# Fitting a nanobody to an acyl-CoA dehydrogenase

The target was an acyl-CoA dehydrogenase from Actinomycetota, possibly a single domain of it: MTLTELQPEPVELLGAACSRATSLIGPDLAALVSARITATLSGVPSTLDGDGLDDRDRDCLALVDQMLIDVASVSDATVASAARHFDSGGLSDFVTATYVTEARIRLGIAADLLLGGMA

The starting nanobody was: QVQLVESGGGLVQAGGSLRLACIASGRHFSLYNMAWFRQAPGKEREFVAAIIWYEDSTYYGESVKGRFTISRDNAKNTVYLQMNRLKPEDTAVYFCAASLEGGLLVRSPNGQDFWGQGTQVTVSS

A model of the two together, with the target as the first chain:
């Protein structure tokens, strides 16, 4: 049995939260965030070369990296570098989207290892 | 915004083959999981195949395993579905779909972020 079969409502709600997160920050930034988190948690080398990345992308991904390592140690400079690219509320949208995306990725990894996969 | 356009559908006799293509627009196509779904009249949308962006791992619906092959060409922003030994039961509208990385939900219609318009495949007996 898959996690979707065992827990249909929580899986559906998490999927909806991730879709909302994508709409809040846009599909381009959401794809970069998802790819960076996946690479970090799976040990796969990131192929996010700079040709397609602007300063916002780099600053935002630097924040993601620090949040994944140790959120309590994220520096004010790292936060400020990302925050300058957003209007009021935009940083909170980005941080929320990052955590919801991480949760779905971690749940998928855990389901594969402990429950034999998700749907 | 990501747009997906399918092509390659048509009429084919049972036992025949078709190759579907899905061309994606938008940045960072290589970071999306890609999938094919199909929908026959009066039925729910059914998972056909998926390919995962970071390792090219592939998944197939049980009814197509061994007959269909999904592949992708990131340089051309294109995903393909090679369909061999087609049966009348394969008759459906085939949809290309894309998802951002959220784990193994690529097999679920609810896990897809973008959809194509669909292409008709008709397999005559």
């Amino acid at each position: 049995m898959t996690l979707t079969e065992l827990q249909p409502e929580p899986v559906e709600l998490l999927g909806a939260a991730c879709s909302r997160a994508t709409s809040l920050i846009g599909p381009d930034l959401a794809a970069l965030v998802s790819a960076r988190i996946t690479a970090t948690l799976s040990g796969v080398p990131s192929t996010l070369d700079g040709d397609g990345l602007d300063d916002r992308d780099r600053d935002c991904l630097a924040l993601v990296d620090q949040m994944l390592i140790d959120v309590a140690s994220v520096s004010d400079a790292t936060v400020a570098s990302a925050a300058r690219h957003f209007d009021s509320g935009g940083l909170s949208d980005f941080v929320t989207a990052t955590y919801v995306t991480e949760a779905r990725i971690r749940l998928g990894i855990a389901a594969d290892l402990l429950l034999g996969g998700m749907a | 915004q990501v747009q997906l356009v399918e092509s390659g559908g048509g009429l084919v006799q049972a036992g025949g083959s078709l190759r579907l293509a899905c061309i994606a627009s938008g940045r960072h196509f290589s970071l999306y999981n890609m999938a094919w779904f199909r929908q026959a009249p009066g039925k729910e949308r059914e998972f056909v195949a998926a390919i995962i962006w970071y390792e090219d791992s592939t998944y197939y619906g049980e009814s197509v395993k061994g007959r269909f092959t999904i592949s992708r060409d990131n340089a051309k922003n294109t995903v393909y579905l090679q369909m061999n030994r087609l049966k009348p039961e394969d008759t459906a509208v085939y949809f290309c779909a894309a998802s951002l990385e959220g784990g193994l939900l690529v097999r679920s219609p609810n896990g897809q972020d973008f959809w194509g318009q669909g292409t008709q495949v008709t397999v005559s007996s």

The site was mostly helical. It included target residues from Pro27 to Thr38, from Arg104 to Leu115, and near the N-terminus. Numbering ran sequentially along each chain, without an antibody scheme.

Every structure and outcome here was computed, and none was measured. Each variant was built on the best design so far, the incumbent, and compared with it.

## 1. His28 and Glu101

We began with His28 to Phe in CDR1 and Glu101 to Val in CDR3. The starting design had no reliable pose, so neither old residue had assignable contacts.

The pair was expected to help and became the incumbent. Phe28 lay against the target's Asp28, Leu32 and Leu53, and Val101 against its Arg104. Added hydrophobic contact may have settled the pose, though neither change was tested alone.

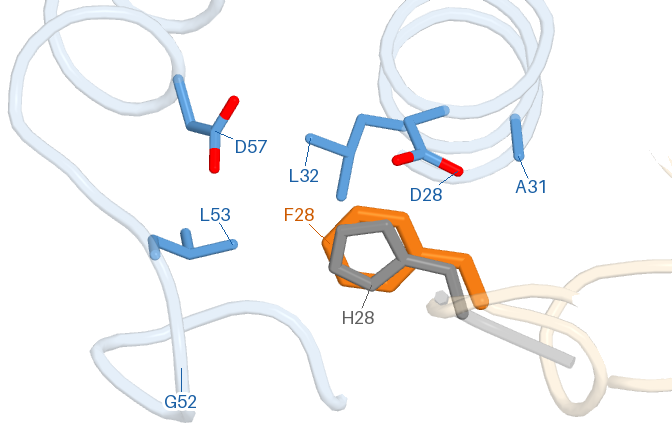
His28 to Phe near target Asp28, Leu32 and Leu53, with the old side chain gray, the new one orange and target residues blue. In every panel, a dashed line is a polar contact in that particular model; a bond that most other predictions lack is treated as absent in the text.

## 2. Phe28 and Val101

Next came Phe28 to Tyr and Val101 to Ser, at the positions touching target Asp28, Leu32, Leu53 and Arg104.

These changes were expected to help, and both were carried forward. Tyr28 kept Asp28 and Leu32, and Ser101 stayed against Arg104. Elsewhere, binder Leu104 gained a backbone hydrogen bond with target Gly108, and binder Arg107 a salt bridge with target Asp112. Hydroxyl groups may have suited the charged neighbors.

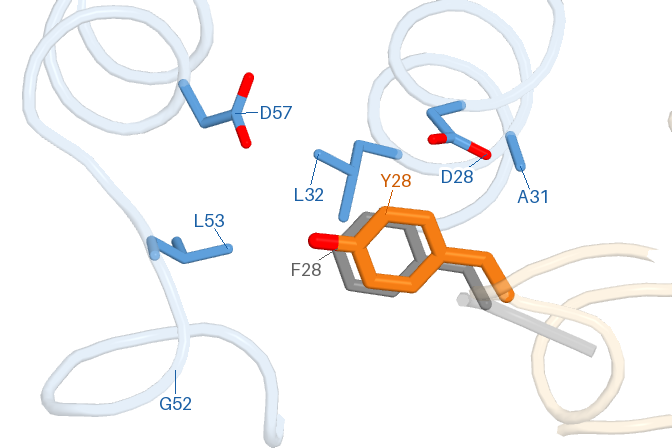
Phe28 to Tyr near target Asp28, Leu32 and Leu53.

## 3. Asp113

Binder Asp113, in CDR3, formed a salt bridge with target Arg104. The change was Asp113 to Glu.

It was expected to hurt badly. Glu113 kept the bridge and touched target Thr22, but the pose shifted, and CDR3 lost contacts with target Gly108, Ala111 and Asp112. Perhaps the extra methylene could fit only by displacing the loop.

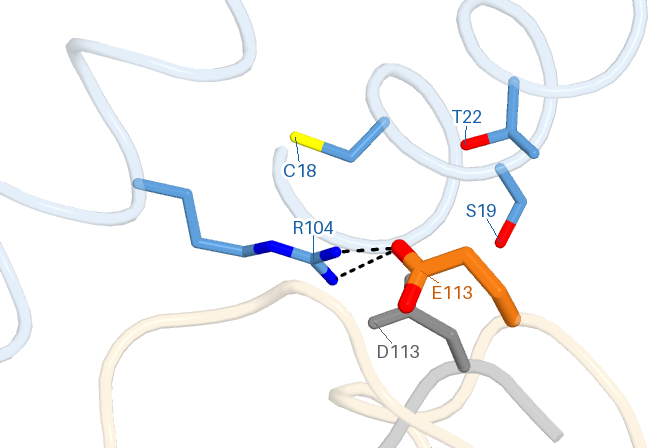
Asp113 to Glu beside target Thr22 and Arg104.

## 4. Tyr32 and Asn110

This variant combined Tyr32 to Asn in CDR1 with Asn110 to Arg in CDR3. Tyr32 had rested on target Ala31, while Asn110 grazed target Thr4, Val11 and Glu12.

Together they were expected to hurt severely. No reliable pose remained, so contacts could not explain the result or separate the changes.

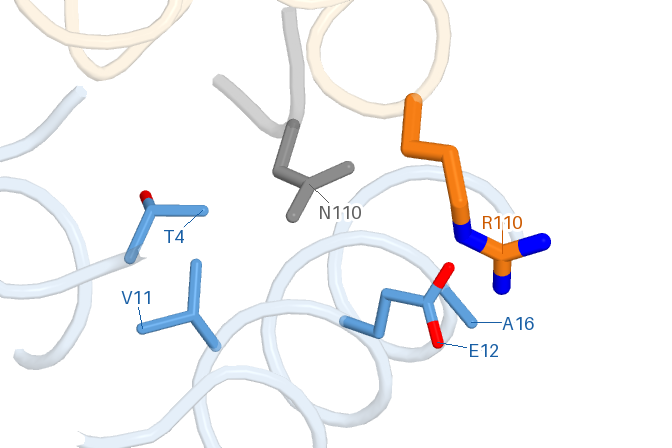
Asn110 to Arg near target Thr4, Val11 and Glu12.

## 5. Phe114

Binder Phe114, late in CDR3, only brushed target Thr22. Here we had Phe114 to Val.

The smaller residue was expected to hurt a great deal. Val114 made no lasting target contact, and binder Leu104 and Leu105 lost contacts around target Gly108. The ring may have supported the loop's shape, so a faint contact did not make it dispensable.

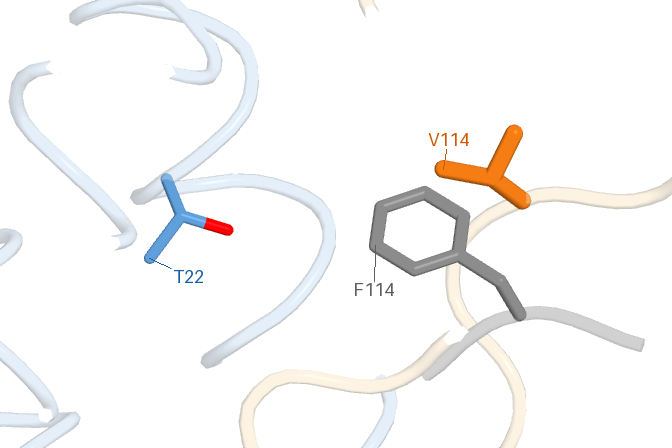
Phe114 to Val near target Thr22.

## 6. Leu100 and Leu105

Both changes fell in CDR3: Leu100 to Val and Leu105 to Gln. Leu100 had packed against target Ala30, Ala31 and Ser34, and Leu105 against target Leu3, Arg104 and Gly108.

This combination was expected to hurt. In a shifted pose, Val100 touched target Thr22 and Ala31, and Gln105 hydrogen-bonded to target Arg104 and the Val11 backbone. The new polar contacts apparently did not repay the lost leucine packing.

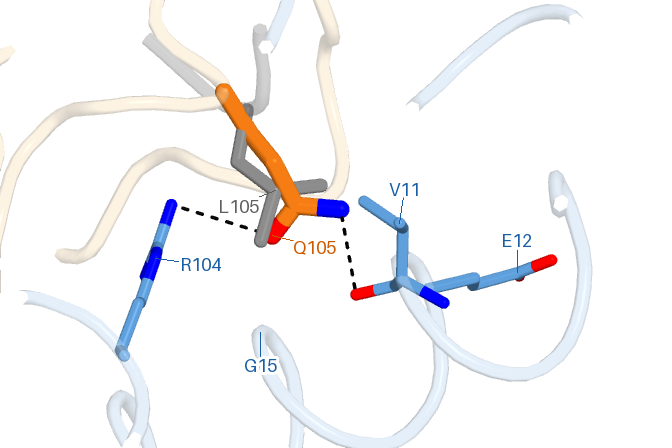
Leu105 to Gln near target Val11 and Arg104, with the old binder laid onto the new pose.

## 7. Tyr28 and Leu104

Tyr28 to Val came with Leu104 to Arg. Tyr28 had covered target Asp28 and Leu32. Binder Leu104 had packed against target Ala111 and Asp112 and shared a backbone hydrogen bond with Gly108.

The changes were expected to hurt heavily, and the variant had no dependable pose. Disturbing hydrophobic packing in both loops was a plausible cause.

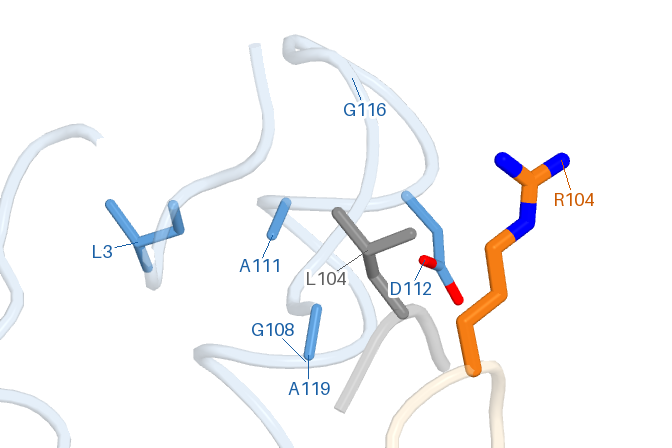
Leu104 to Arg near target Gly108, Ala111 and Asp112.

## 8. Leu100 and Asp113

Next were Leu100 to Lys and Asp113 to Gly. The leucine had sat on target Ala30, Ala31 and Ser34, and the aspartate had paired with target Arg104.

Here the changes were expected to hurt greatly, with no trustworthy pose emerging. A charge against the alanines, the missing salt bridge, or both could have been responsible.

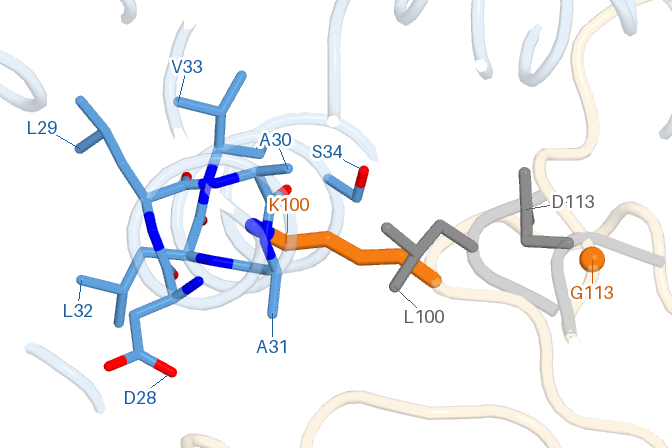
Leu100 to Lys and Asp113 to Gly, with the variant laid onto the earlier pose and target Asp28 through Ser34 drawn.

## 9. Gly102 and Ser108

In CDR3, Gly102 to Ile accompanied Ser108 to Pro. Gly102 had skimmed target Ile105, Gly108 and Ile109, and binder Ser108 had hydrogen-bonded to target Thr4.

The pair was expected to hurt substantially. Neither new residue held a target contact, the pose moved, and binder Leu104 lost its earlier partners. Both changes restricted the backbone, which may have reshaped the loop.

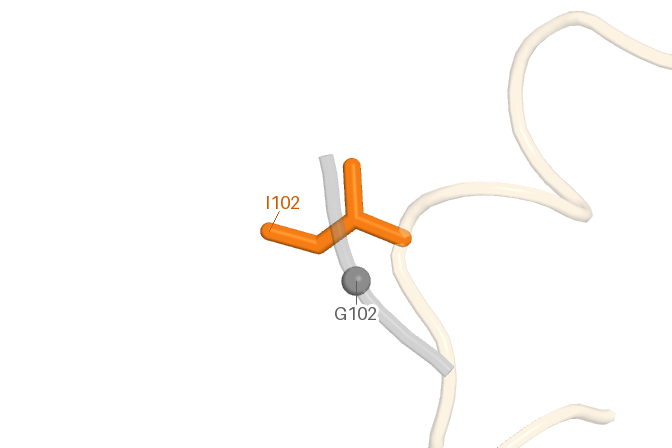
Gly102 to Ile, with the old binder laid onto the new pose and no target residue close enough to draw.

## 10. Asn110

Binder Asn110 lightly touched target Thr4, Val11 and Glu12. This time the change was Asn110 to Ala.

It was expected to help, giving us a new incumbent. Ala110 itself only grazed target Thr4, Val11 and Arg104. However, the backbones of binder Leu100 and Leu104 gained hydrogen bonds to target Ser34 and Asp112, respectively. A smaller side chain probably let the loop settle better.

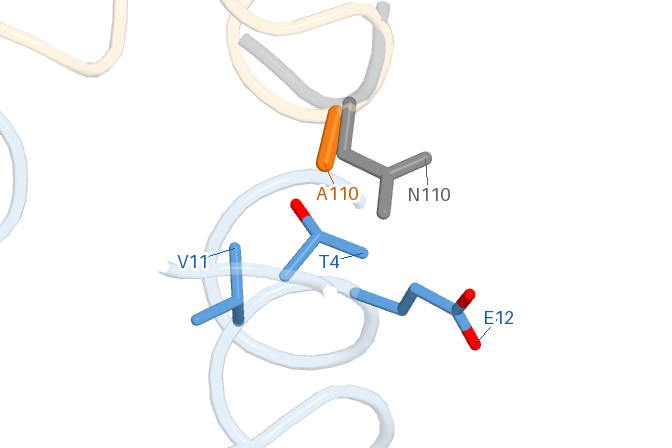
Asn110 to Ala near target Thr4, Val11 and Glu12.

## 11. Leu100 and Ala110

This variant carried Leu100 to Gln and Ala110 to Gln. Leu100 had packed on target Ala30, Ala31 and Ser34, with a backbone bond to the serine. Ala110 had brushed target Thr4, Val11 and Arg104.

The glutamines were expected to hurt badly. Gln100 retained only packing on Ser34, and Gln110 touched Thr4. A polar group likely suited the alanine patch poorly, though bulk at 110 may also have contributed.

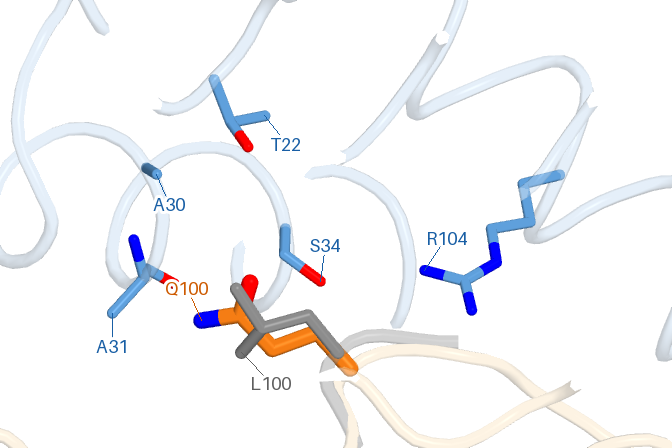
Leu100 to Gln near target Ala30, Ala31 and Ser34.

## 12. Trp53 and Ser101

Trp53 to Ser, in CDR2, was paired with Ser101 to Asp. Trp53 had lain on target Ala35 and Thr38, and Ser101 against target Arg104.

This variant was expected to hurt. Ser53 made no steady contact, Asp101 touched Arg104 without forming a salt bridge, and the pose shifted. The lost ring may have mattered, and nearby opposite charges did not guarantee pairing.

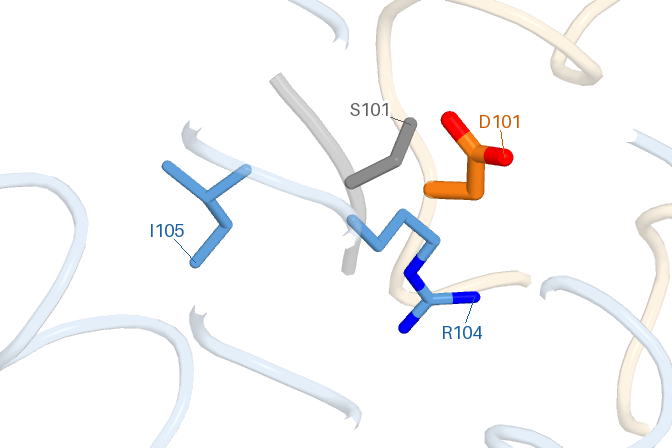
Ser101 to Asp beside target Arg104 and Ile105.

## 13. Tyr28 and Ser101

Then came Tyr28 to Met and Ser101 to Trp. The tyrosine had touched target Asp28 and Leu32, and the serine target Arg104.

These were expected to hurt a great deal. Both kept those partners, with Met28 adding target Ala31 and Trp101 adding target Cys18 and Ile105. Yet binder Leu104 and Leu105 lost contacts around target Gly108, suggesting that the tryptophan may have wedged the loop away.

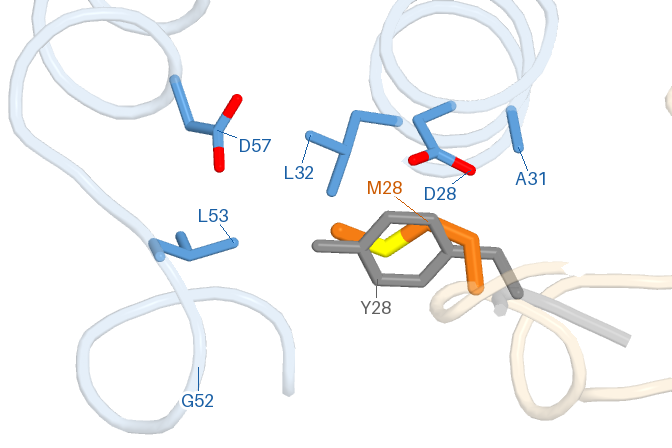
Tyr28 to Met near target Asp28, Ala31 and Leu32.

## 14. Tyr32

Binder Tyr32 packed against target Ala31. The change was Tyr32 to Val.

It was expected to make little difference, and the incumbent stayed. Val32 barely reached Ala31, and binder Leu31 lost its packing on target Ala31 and Leu32. New backbone hydrogen bonds to target Asp28 and Arg104 may have compensated.

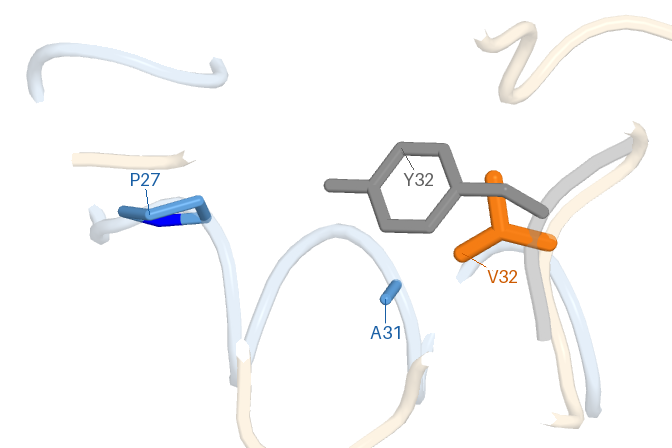
Tyr32 to Val near target Pro27 and Ala31.

## 15. Ser108 and Gly111

This CDR3 pair was Ser108 to Leu and Gly111 to Leu. Binder Ser108 had hydrogen-bonded to target Thr4, and Gly111 had grazed target Arg104.

The leucines were expected to help, and both were kept. Leu108 packed on target Leu3 and Leu111 on target Leu14, while binder Ser101 gained a hydrogen bond to target Arg104. Covering those hydrophobic residues plausibly outweighed the lost bond to Thr4.

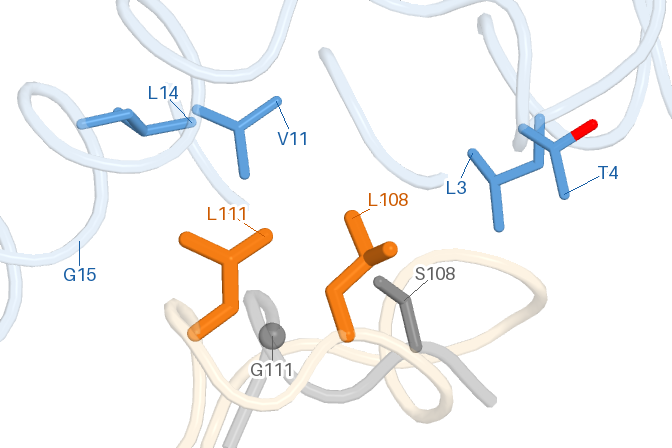
Gly111 to Leu and Ser108 to Leu near target Leu3, Thr4 and Leu14.

## 16. Tyr32

Binder Tyr32 now hydrogen-bonded to the backbone of target Pro27, besides packing on Ala31. We had Tyr32 to Phe.

The change was expected to be roughly neutral and was not adopted. Phe32 kept Ala31 without the hydrogen bond, suggesting that the hydroxyl contributed little.

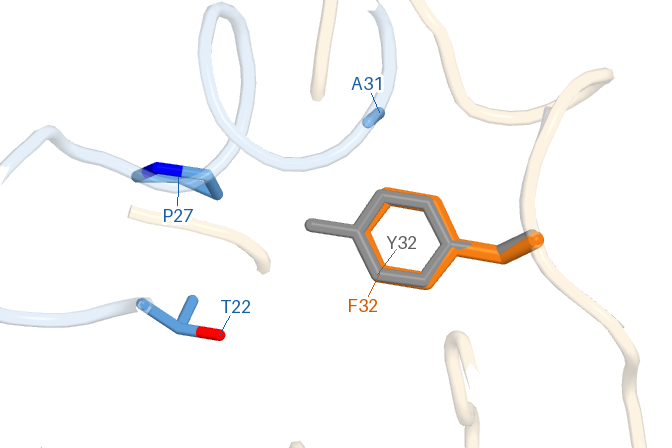
Tyr32 to Phe near target Pro27 and Ala31.

## What this target wanted

The best design was variant 15: QVQLVESGGGLVQAGGSLRLACIASGRYFSLYNMAWFRQAPGKEREFVAAIIWYEDSTYYGESVKGRFTISRDNAKNTVYLQMNRLKPEDTAVYFCAASLSGGLLVRLPALQDFWGQGTQVTVSS

It differed from the start at Tyr28, Ser101, Leu108, Ala110 and Leu111. It had a confidently modelled interface and was expected to bind far better than the starting nanobody.

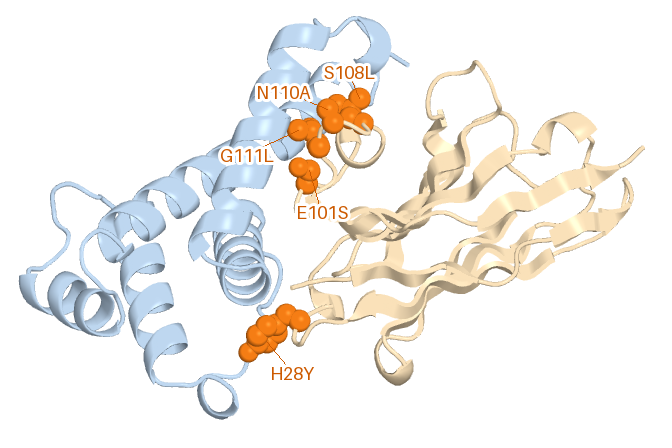
The final complex, with the target pale blue, the binder pale orange and side chains that differ from the start as orange spheres.

The predictions favored broad hydrophobic coverage from CDR3. Binder Leu100 sat on target Ala30, Ala31 and Ser34, Leu104 on target Asp112 and Leu115, and Leu105 on target Leu107 and Gly108. Binder Leu108 and Leu111 extended this coverage to target Leu3 and Leu14. Aromatic residues covered the other flank, with binder Tyr28 on target Asp28 and Leu32, and binder Trp53 and Tyr54 on target Ala35, Thr38 and Val44.

Around target Arg104, the predictions favored short polar partners, Ser101 and Asp113. They also favored a small residue at binder position 110 and the ring of Phe114, while position 32 tolerated Val or Phe.

They disfavored lengthening Asp113 or shrinking Phe114. Less certainly, because the changes came in pairs, they argued against polar or charged replacements for Leu100, Leu104 and Leu105, bulk at 101 or 110, and stiffening CDR3 at 102 and 108.